# Supplementary Note: Mutational Analysis of a Nanobody Modelled Against a VRR-NUC Domain-Containing Protein

The target is a VRR-NUC domain-containing protein from Alphaproteobacteria; the sequence shown may be a single domain of it. VRR-NUC domains belong to a nuclease-related family.

Target sequence: MSFRVLDALPALVHRFGETVNKVPDDRNGRLGLENKKVMGFKTGGGKAIGLDVYPANLDCVRLWIEPPAPPPMAGIILLEPKKCADLRRRELSALADAKGIYIEAKSRTAFEALLEWYS

The binder is a nanobody, a single antibody domain that contacts its target mainly through three loops, CDR1, CDR2 and CDR3. Residues are numbered sequentially along each chain as shown.

Starting nanobody sequence: QVQLQESGGGLVQAGGSLRLSCAASGRIKSDEAMGWFRQAPGKEREFVAAVGWSGGRTYNADSVKGRFTISRDNAKNTVSLQMNSLKPEDTAVYYCAAGFLIAGGLFLPIYWGQGTQVTVSS

The two are predicted to dock like this:
């Protein structure tokens, strides 16, 4: 079974609450995350985490987290650093400009282990 | 915690109209969108329509474009689906959902209602 964004997202919301990078109301009717490719969260310890919701990546689970990289973990793949302008929001700036560790979680078990370690 | 309660389902003749409503109780975050999915017997649940927080931008599945109109009332925390020109193929359980609209018009649901049956007779 593939592990996809829709499988991971409820766990992030449950663990970390509201996204931190939504856009407030503006004059053009732009709201929330409708122009965003990242859903950003903060852990209880104040660390940033970004879920990659770029359309081409919805069939897998890719994340940005703050350094340092996690120890070797089954089902966690370190990927080449990746930039995304959406990470430049104040709340996510520790991940911006390729400073974030970009990773893929291949399964729910791997994802939950990563979140337990990172929080 | 968000609870979603659908209403307005029922039996309608082909070519007829029906309006579904969904009331949200509890906290709706300002970054959440609302929408509708449906599930016909023996099929996977499929996207029908979504509307963002502002209520201005809407998204419809191709199979319902021109026939269904989604709208929301933020003062009442409700979303409605006006369904016109109904076909037997529209017969399904319709689920209200709350979640996120992201880039590309994609709706990512995280809260679900219990569903309301719509049956379109020929």
């Amino acid at each position: 079974m593939s592990f996809r964004v829709l499988d991971a997202l409820p766990a992030l919301v449950h663990r970390f609450g509201e996204t931190v990078n939504k856009v407030p109301d503006d004059r053009n009717g732009r709201l929330g995350l409708e122009n965003k490719k990242v859903m950003g969260f903060k852990t209880g310890g104040g660390k940033a985490i970004g879920l990659d919701v770029y359309p081409a990546n919805l069939d897998c689970v890719r994340l940005w987290i703050e350094p340092p990289a996690p120890p070797p973990m089954a089902g966690i793949i370190l990927l080449e650093p990746k930039k995304c302008a959406d990470l430049r929001r104040r709340e996510l700036s520790a991940l911006a400009d390729a400073k974030g560790i970009y990773i893929e979680a291949k399964s729910r078990t791997a994802f939950e282990a990563l979140l337990e370690w990172y929080s | 915690q968000v609870q979603l309660q659908e209403s307005g389902g029922g039996l309608v003749q082909a070519g007829g109209s029906l309006r579904l409503s969904c009331a949200a109780s509890g906290r709706i975050k300002s970054d959440e969108a609302m929408g509708w999915f449906r599930q016909a017997p023996g099929k996977e649940r499929e996207f029908v329509a979504a509307v963002g927080w502002s209520g201005g931008r809407t998204y419809n599945a191709d199979s319902v474009k021109g026939r269904f109109t989604i709208s929301r009332d933020n003062a009442k925390n409700t979303v409605s689906l006006q369904m016109n020109s109904l076909k037997p193929e529209d017969t399904a359980v319709y689920y209200c959902a709350a979640g996120f609209l992201i880039a590309g018009g994609l709706f990512l649901p995280i809260y679900w209602g219990q569903g309301t049956q719509v049956t379109v007779s020929s």

The modelled site combines a greasy patch with a polar rim. Target helix residues L6, L9, P10 and V13, together with strand residue M39 and loop residues V53, P55 and L58, form the hydrophobic part, which faces CDR3. Around it run loops carrying E18, T19, K22, L31, L33, E34, N35, K36 and K37, which CDR1, CDR2 and part of CDR3 approach. Structures and effects alike come from a prediction model, and no experiment has confirmed any of them.

Each mutant below is compared with the working design, the best sequence reached so far. The first working design is the starting nanobody.

## 1. Y59R/I110Y

This mutant joins a CDR2 mutation to a CDR3 mutation. In the working design, binder Y59 only grazes target E34, while binder I110 rests against target L9 and P10. The double mutant is predicted to be strongly deleterious, and the working design stays unchanged. The model no longer places the nanobody reliably, so the new contacts of R59 and Y110 cannot be read. A bulky, partly polar tyrosine may suit the greasy surface at L9 and P10 poorly, but the pair does not show which mutation is responsible.

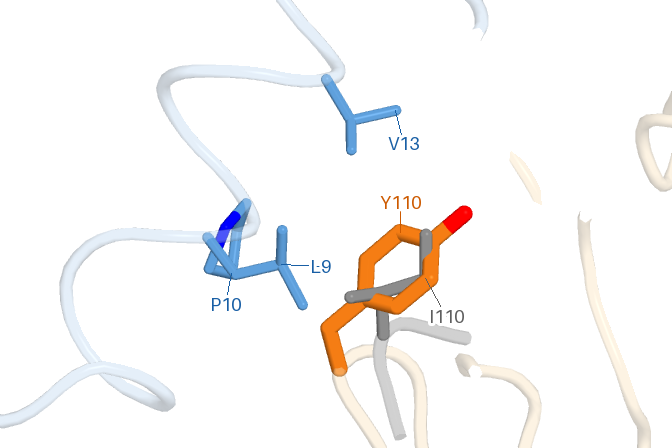
Close-up of I110Y, with the old side chain in gray, the new one in orange and target residues L9, P10 and V13 in blue. Each close-up shows one of several predicted models, with close polar atoms joined by dashes; the text counts only contacts that most of the models share.

## 2. R57G

Binder R57, in CDR2, has only a marginal contact with target E34 in the working design. R57G is predicted to bind much more weakly and is not carried forward. G57 has no lasting contact with the target. In CDR3, L101 no longer sits against E34 and A103 loses its backbone pairing with K36, though A103 now touches P55. A likely reason is the loss of a long, positively charged side chain close to an acidic residue.

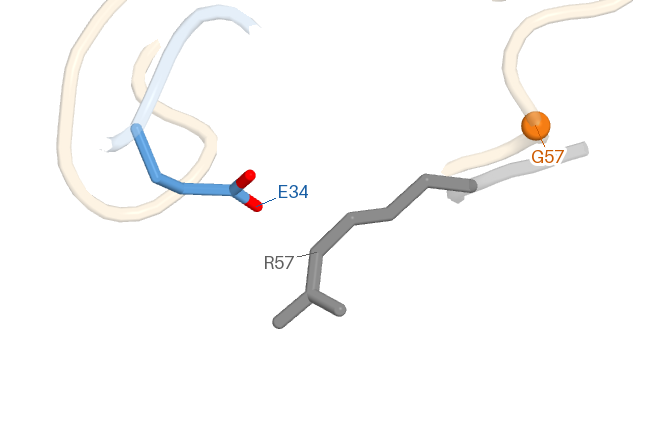
Close-up of R57G beside target residue E34.

## 3. D31A

Binder D31, in CDR1, hydrogen-bonds to target T19 and lies against target K22. The predicted effect of D31A is negative, and the working design keeps D31. A31 retains only a glancing contact with L33. Elsewhere, F100 gains contact with T19 and A103 with P55, but these do not make up for the change. Alanine's small, nonpolar side chain cannot form hydrogen bonds, which probably explains the loss at this polar edge.

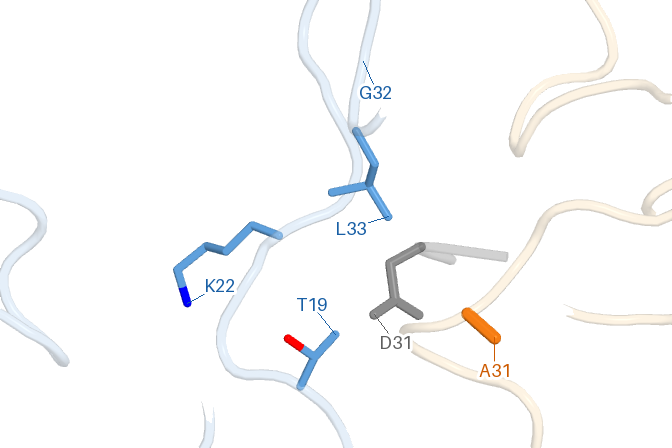
Close-up of D31A near target residues T19, K22, G32 and L33.

## 4. A103Y

Binder A103, in CDR3, touches target N35, K36 and K37, and its backbone pairs with that of K36. A103Y is predicted to be beneficial, and it enters the working design. Y103 keeps the backbone pairing and the contacts with N35 and K37, gives up side-chain contact with K36, and reaches Y54 and P55. The gain plausibly comes from size and aromaticity: a large ring can cover target surface that alanine is too small to reach.

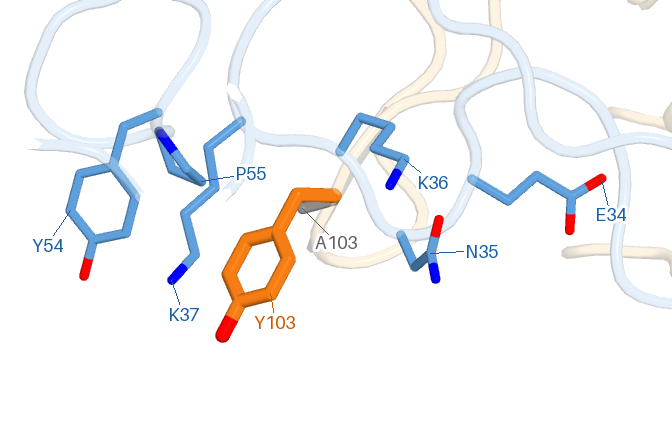
Close-up of A103Y among target residues E34, N35, K36, K37, Y54 and P55.

## 5. D31N/G52S

This mutant changes CDR1 and CDR2 together. In the working design, the side chain of binder D31 hydrogen-bonds to both the side chain and the backbone of target T19 and also touches K22; binder G52 has only a slight contact with E34. Predicted binding is improved, and both mutations are carried forward. N31 keeps its T19 side-chain bond and its contact with K22, and bonds to the backbone of N21. S52 hydrogen-bonds to D25. S30 and W53 both gain contact with P24, and S30 also bonds to the backbone of K22, whereas L101 loses its backbone pairing with E34. The added polar contacts may account for the gain, but the two mutations' shares cannot be separated.

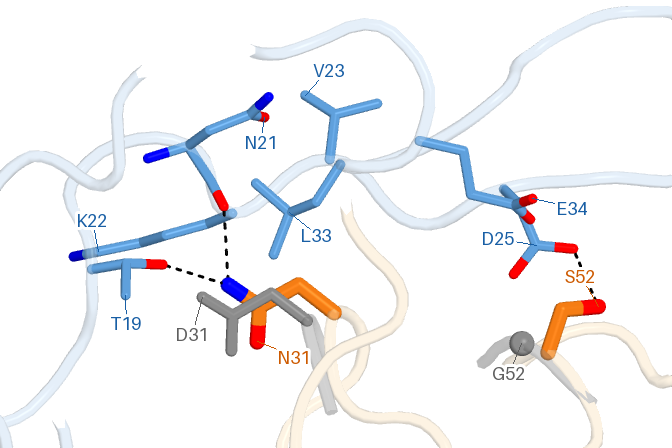
Close-up of D31N and G52S with target residues T19, N21, K22, V23, D25, L33 and E34.

## 6. L101N

Binder L101, in CDR3, leans against target E34. L101N is predicted to be strongly deleterious, so L101 remains. The nanobody shifts on the target: N101 pairs through its backbone with L33, and K29 and S30 form new polar contacts with E18 and D25, yet S30 loses its contacts with K22 and P24. Replacing a greasy side chain with a polar one may disfavor the original placement, although the shift makes any local explanation tentative.

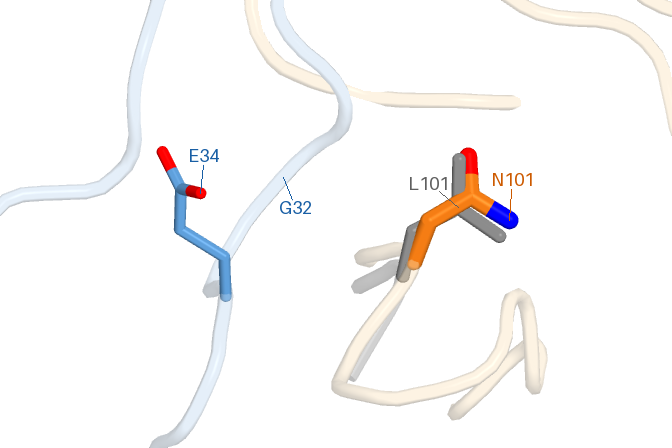
Close-up of L101N near target residues G32 and E34.

## 7. K29R

Binder K29, in CDR1, sits against target E18. K29R is predicted to bind more weakly, and the working design retains lysine. This is despite R29 keeping the contact with E18 and adding a salt bridge to it. The listed contacts therefore do not explain the result; they show only that an extra charged contact need not improve the prediction.

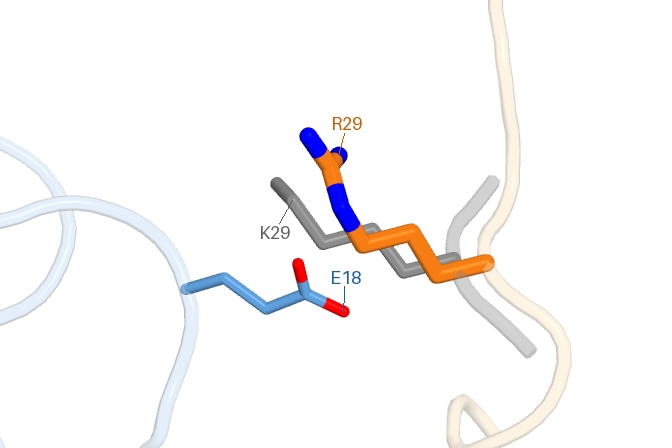
Close-up of K29R beside target residue E18.

## 8. Y59I/Y103V

This mutant replaces two tyrosines. Binder Y59, in CDR2, now hydrogen-bonds to target E34 and lies against it; binder Y103, in CDR3, covers N35, K37, Y54 and P55. The combined effect is predicted to be severely harmful, and both tyrosines stay. I59 makes no lasting contact with the target. V103 touches K36 and P55 and pairs through its backbone with E34, but contact with N35, K37 and Y54 disappears. S52 also loses its hydrogen bond to D25. Neither replacement has an aromatic ring or a hydroxyl group, a plausible shared cause, though the pair cannot assign the loss to either position.

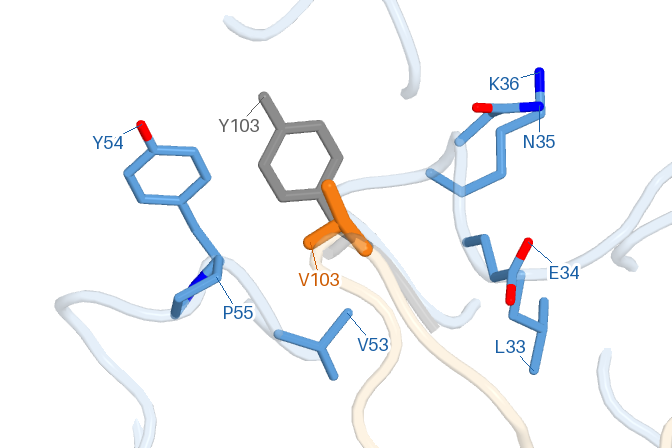
Close-up of Y103V with target residues L33, E34, N35, K36, V53, Y54 and P55.

## 9. I110V

Binder I110, in CDR3, lies against target L9, P10 and V13. Its replacement by valine is predicted to be helpful, and I110V joins the working design. V110 touches the same three residues. Nearby in CDR3, L106 gains contact with P55 and L108 with V53, while F100 loses V13 and, in CDR1, S30 loses its bond to the backbone of K22. The slightly smaller aliphatic side chain may simply fit better here, but the mixed contact changes do not settle the matter.

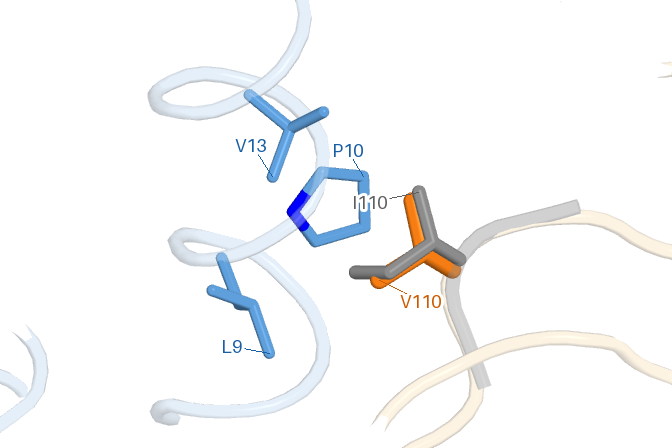
Close-up of I110V against target residues L9, P10 and V13.

## 10. R57Y

In the current working design, binder R57 forms a salt bridge with target E34 and also touches L31. R57Y is predicted to be strongly deleterious, and the arginine is retained. Y57 still reaches L31, adds contact with D26 and hydrogen-bonds to the backbone of G29, but it makes no contact with E34. The likely reason is charge: tyrosine is large enough to find neighbors, but it cannot replace arginine's salt bridge.

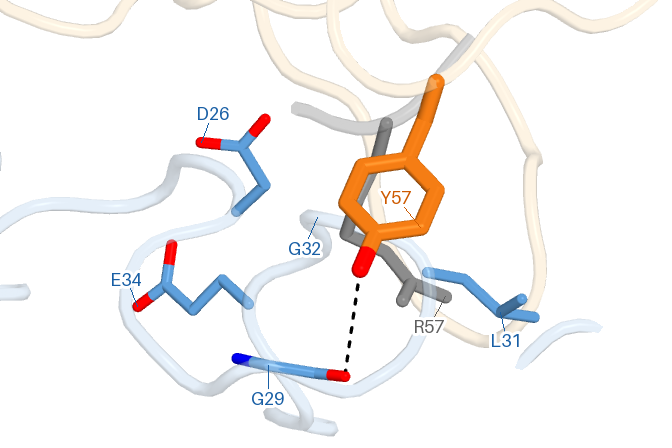
Close-up of R57Y among target residues D26, G29, L31, G32 and E34.

## 11. G56Q/R57N

Two neighboring CDR2 residues change here. Binder G56 lightly brushes target R27, while binder R57 touches L31 and E34 and forms the salt bridge with E34. The mutant is predicted to bind far more weakly, and neither mutation is kept. Q56 makes only slight contact with D26 and R27, and N57 retains L31 but not E34. S52 also loses its bond to D25. Asparagine is shorter than arginine and uncharged, which probably contributes, although the role of G56Q remains unresolved.

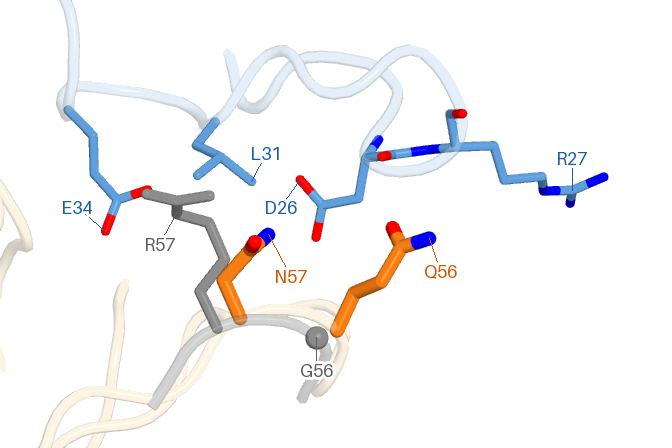
Close-up of G56Q and R57N near target residues D26, R27, L31 and E34.

## 12. W53R/S54W

Binder W53, in CDR2, rests on target P24 and hydrogen-bonds through its backbone to D25. Binder S54 touches D25 and D26, bonds to D25 through its side chain, and bonds to D25 and R27 through its backbone. The paired mutation is predicted to be deleterious, so the original residues stay. R53 makes only faint contact with V23; W54 touches D25 and bonds to the backbone of V23. A small polar side chain next to acidic residues gives way to a bulky one, which may disrupt this network, but the two effects are not separable.

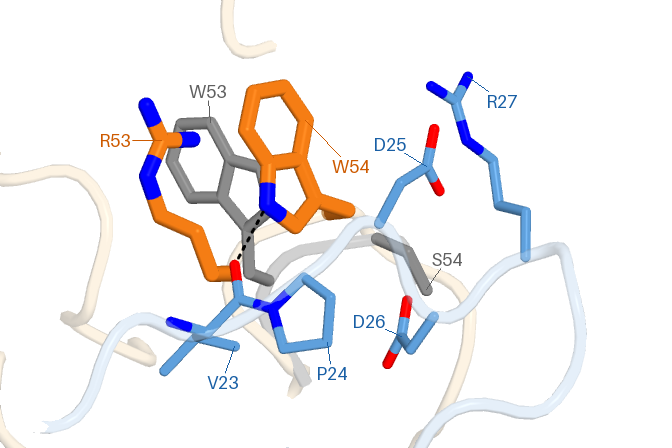
Close-up of W53R and S54W with target residues V23, P24, D25, D26 and R27.

## 13. F100V

Binder F100, in CDR3, contacts target T19, L33 and M39. The predicted effect of F100V is strongly negative, and phenylalanine remains. V100 keeps only M39. S54 gains a bond to D26, but S30 and W53 lose P24, and S52 loses D25. Valine is smaller and has no aromatic ring, so it probably leaves part of this surface uncovered.

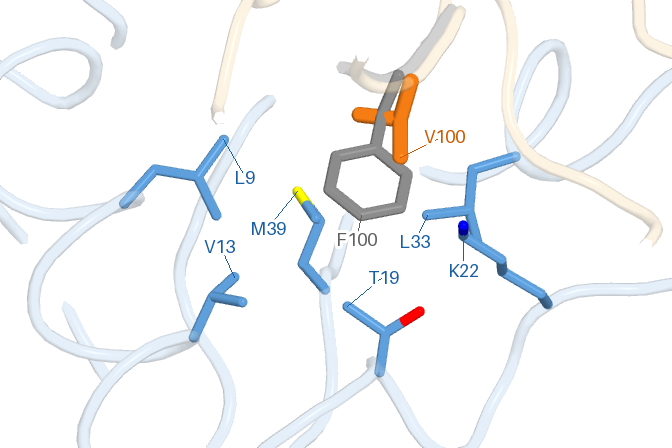
Close-up of F100V near target residues L9, V13, T19, K22, L33 and M39.

## 14. S54T/G104R

This mutant pairs a CDR2 mutation with one in CDR3. Binder S54 has the hydrogen bonds to target D25 and R27 described above, as well as contact with D26; binder G104 just meets E34. Predicted binding is greatly reduced, and both original residues stay. T54 makes only slight contact with P24, D25 and D26. R104 pairs through its backbone with E34, while Y103 loses its backbone pairing with K36. Both new side chains are larger, and crowding is one possible cause, but the blame cannot be divided.

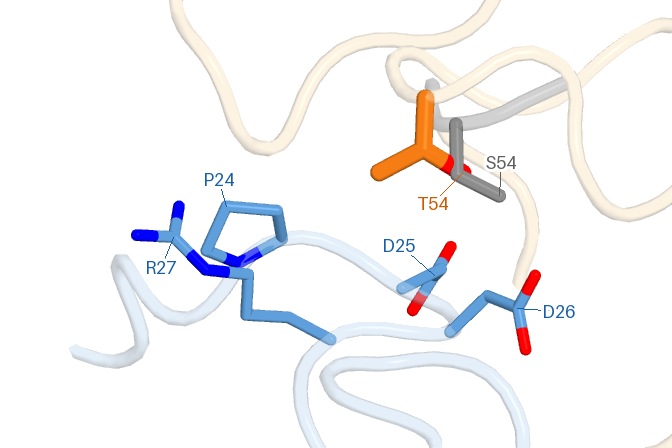
Close-up of S54T with target residues P24, D25, D26 and R27.

## 15. F100Y

Binder F100 is changed again, this time to another aromatic residue; its contacts are still target T19, L33 and M39. F100Y is predicted to be neutral, and the working design keeps phenylalanine. Y100 touches the same three residues. Retaining the ring likely preserves the fit, with the added hydroxyl bringing no predicted advantage.

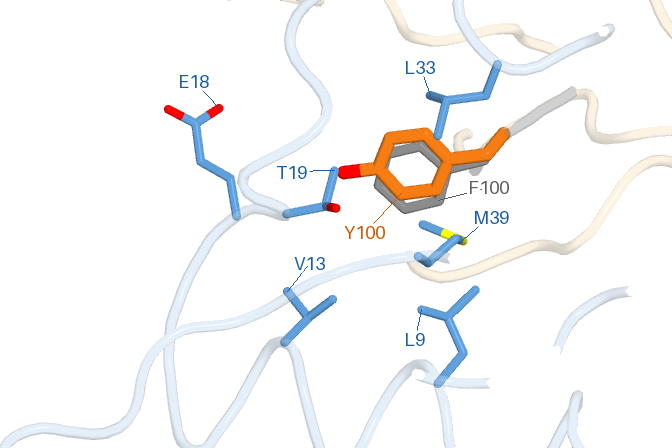
Close-up of F100Y near target residues L9, V13, E18, T19, L33 and M39.

## 16. R27H

Binder R27, in CDR1, lies at the margin of the interface, with a slight contact to target E18. R27H is predicted to be harmful, and the arginine stays. H27 has no lasting contact with the target, N31 loses K22 and L108 loses V53. Histidine is shorter and less reliably charged than arginine, so a weaker attraction to acidic E18 is possible, though the original contact is too slight for confidence.

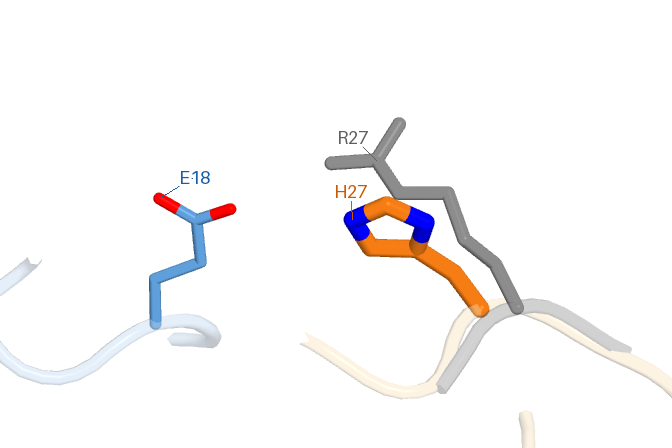
Close-up of R27H beside target residue E18.

## 17. S30R

Binder S30, in CDR1, rests against target P24. S30R is predicted to be harmless but no better, so the working design is unchanged. R30 also touches P24 and gains no listed contact. The longer, charged side chain appears to be tolerated here without finding a useful partner.

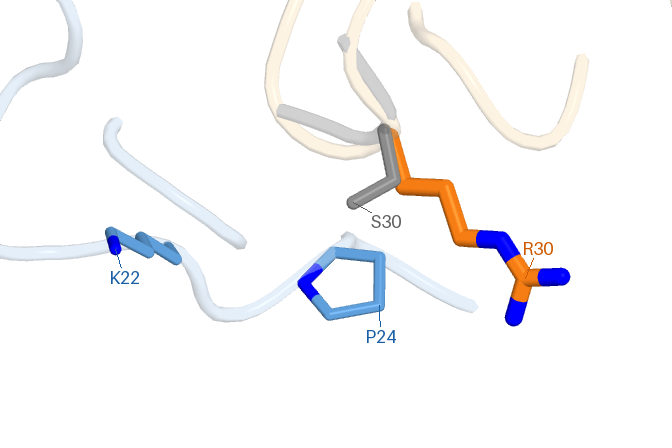
Close-up of S30R near target residues K22 and P24.

## Final design and what this target wants

The overall best design carries D31N, G52S, A103Y and I110V. It is predicted to bind far more tightly than the starting nanobody, and the model places its interface with confidence.

Final nanobody sequence: QVQLQESGGGLVQAGGSLRLSCAASGRIKSNEAMGWFRQAPGKEREFVAAVSWSGGRTYNADSVKGRFTISRDNAKNTVSLQMNSLKPEDTAVYYCAAGFLIYGGLFLPVYWGQGTQVTVSS

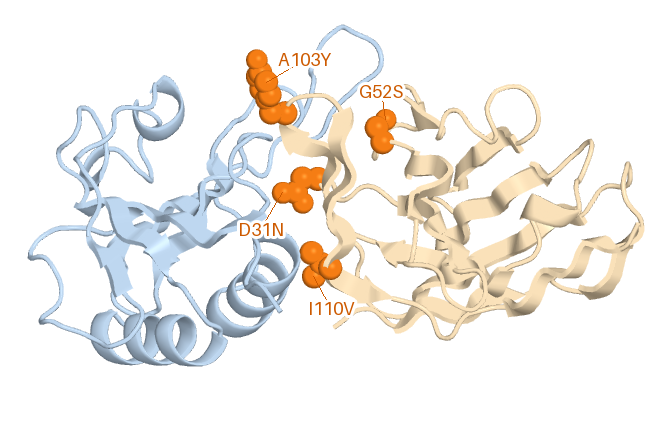
The whole final complex, with the target in pale blue, the binder in pale orange and the side chains that differ from the start as orange spheres.

In CDR3, the predictions favor an aromatic residue at position 100: phenylalanine and tyrosine are equivalent, while valine is much worse. Position 101 favors leucine over asparagine. Position 103 favors tyrosine over alanine; valine appears only in a failed pair. Position 110 favors valine over isoleucine against L9, P10 and V13, and tyrosine there fails only alongside Y59R. L106, L108 and P109 complete the greasy contact but are untested.

In CDR2, R57 is the clearest requirement. Glycine, tyrosine and asparagine all do much worse, the last alongside G56Q, which fits a need for positive charge facing E34. Y59 also contacts E34, but its replacements are tested only in pairs. S52, W53 and S54 meet the P24 to R27 stretch. Serine at 52 is supported only together with D31N, and the case for keeping W53 and S54 likewise rests on paired mutations.

In CDR1, position 31 needs a side chain that can hydrogen-bond near T19 and N21: alanine is unfavorable, and asparagine succeeds alongside G52S. Lysine is preferred to arginine at 29, and arginine to histidine at 27. Position 30 tolerates serine or arginine.

The predictions therefore advise against removing the charge at 57, shrinking the aromatic residue at 100 or placing asparagine at 101. They also urge caution about enlarging G56, S54 or G104, since each such change appears only within an unfavorable pair.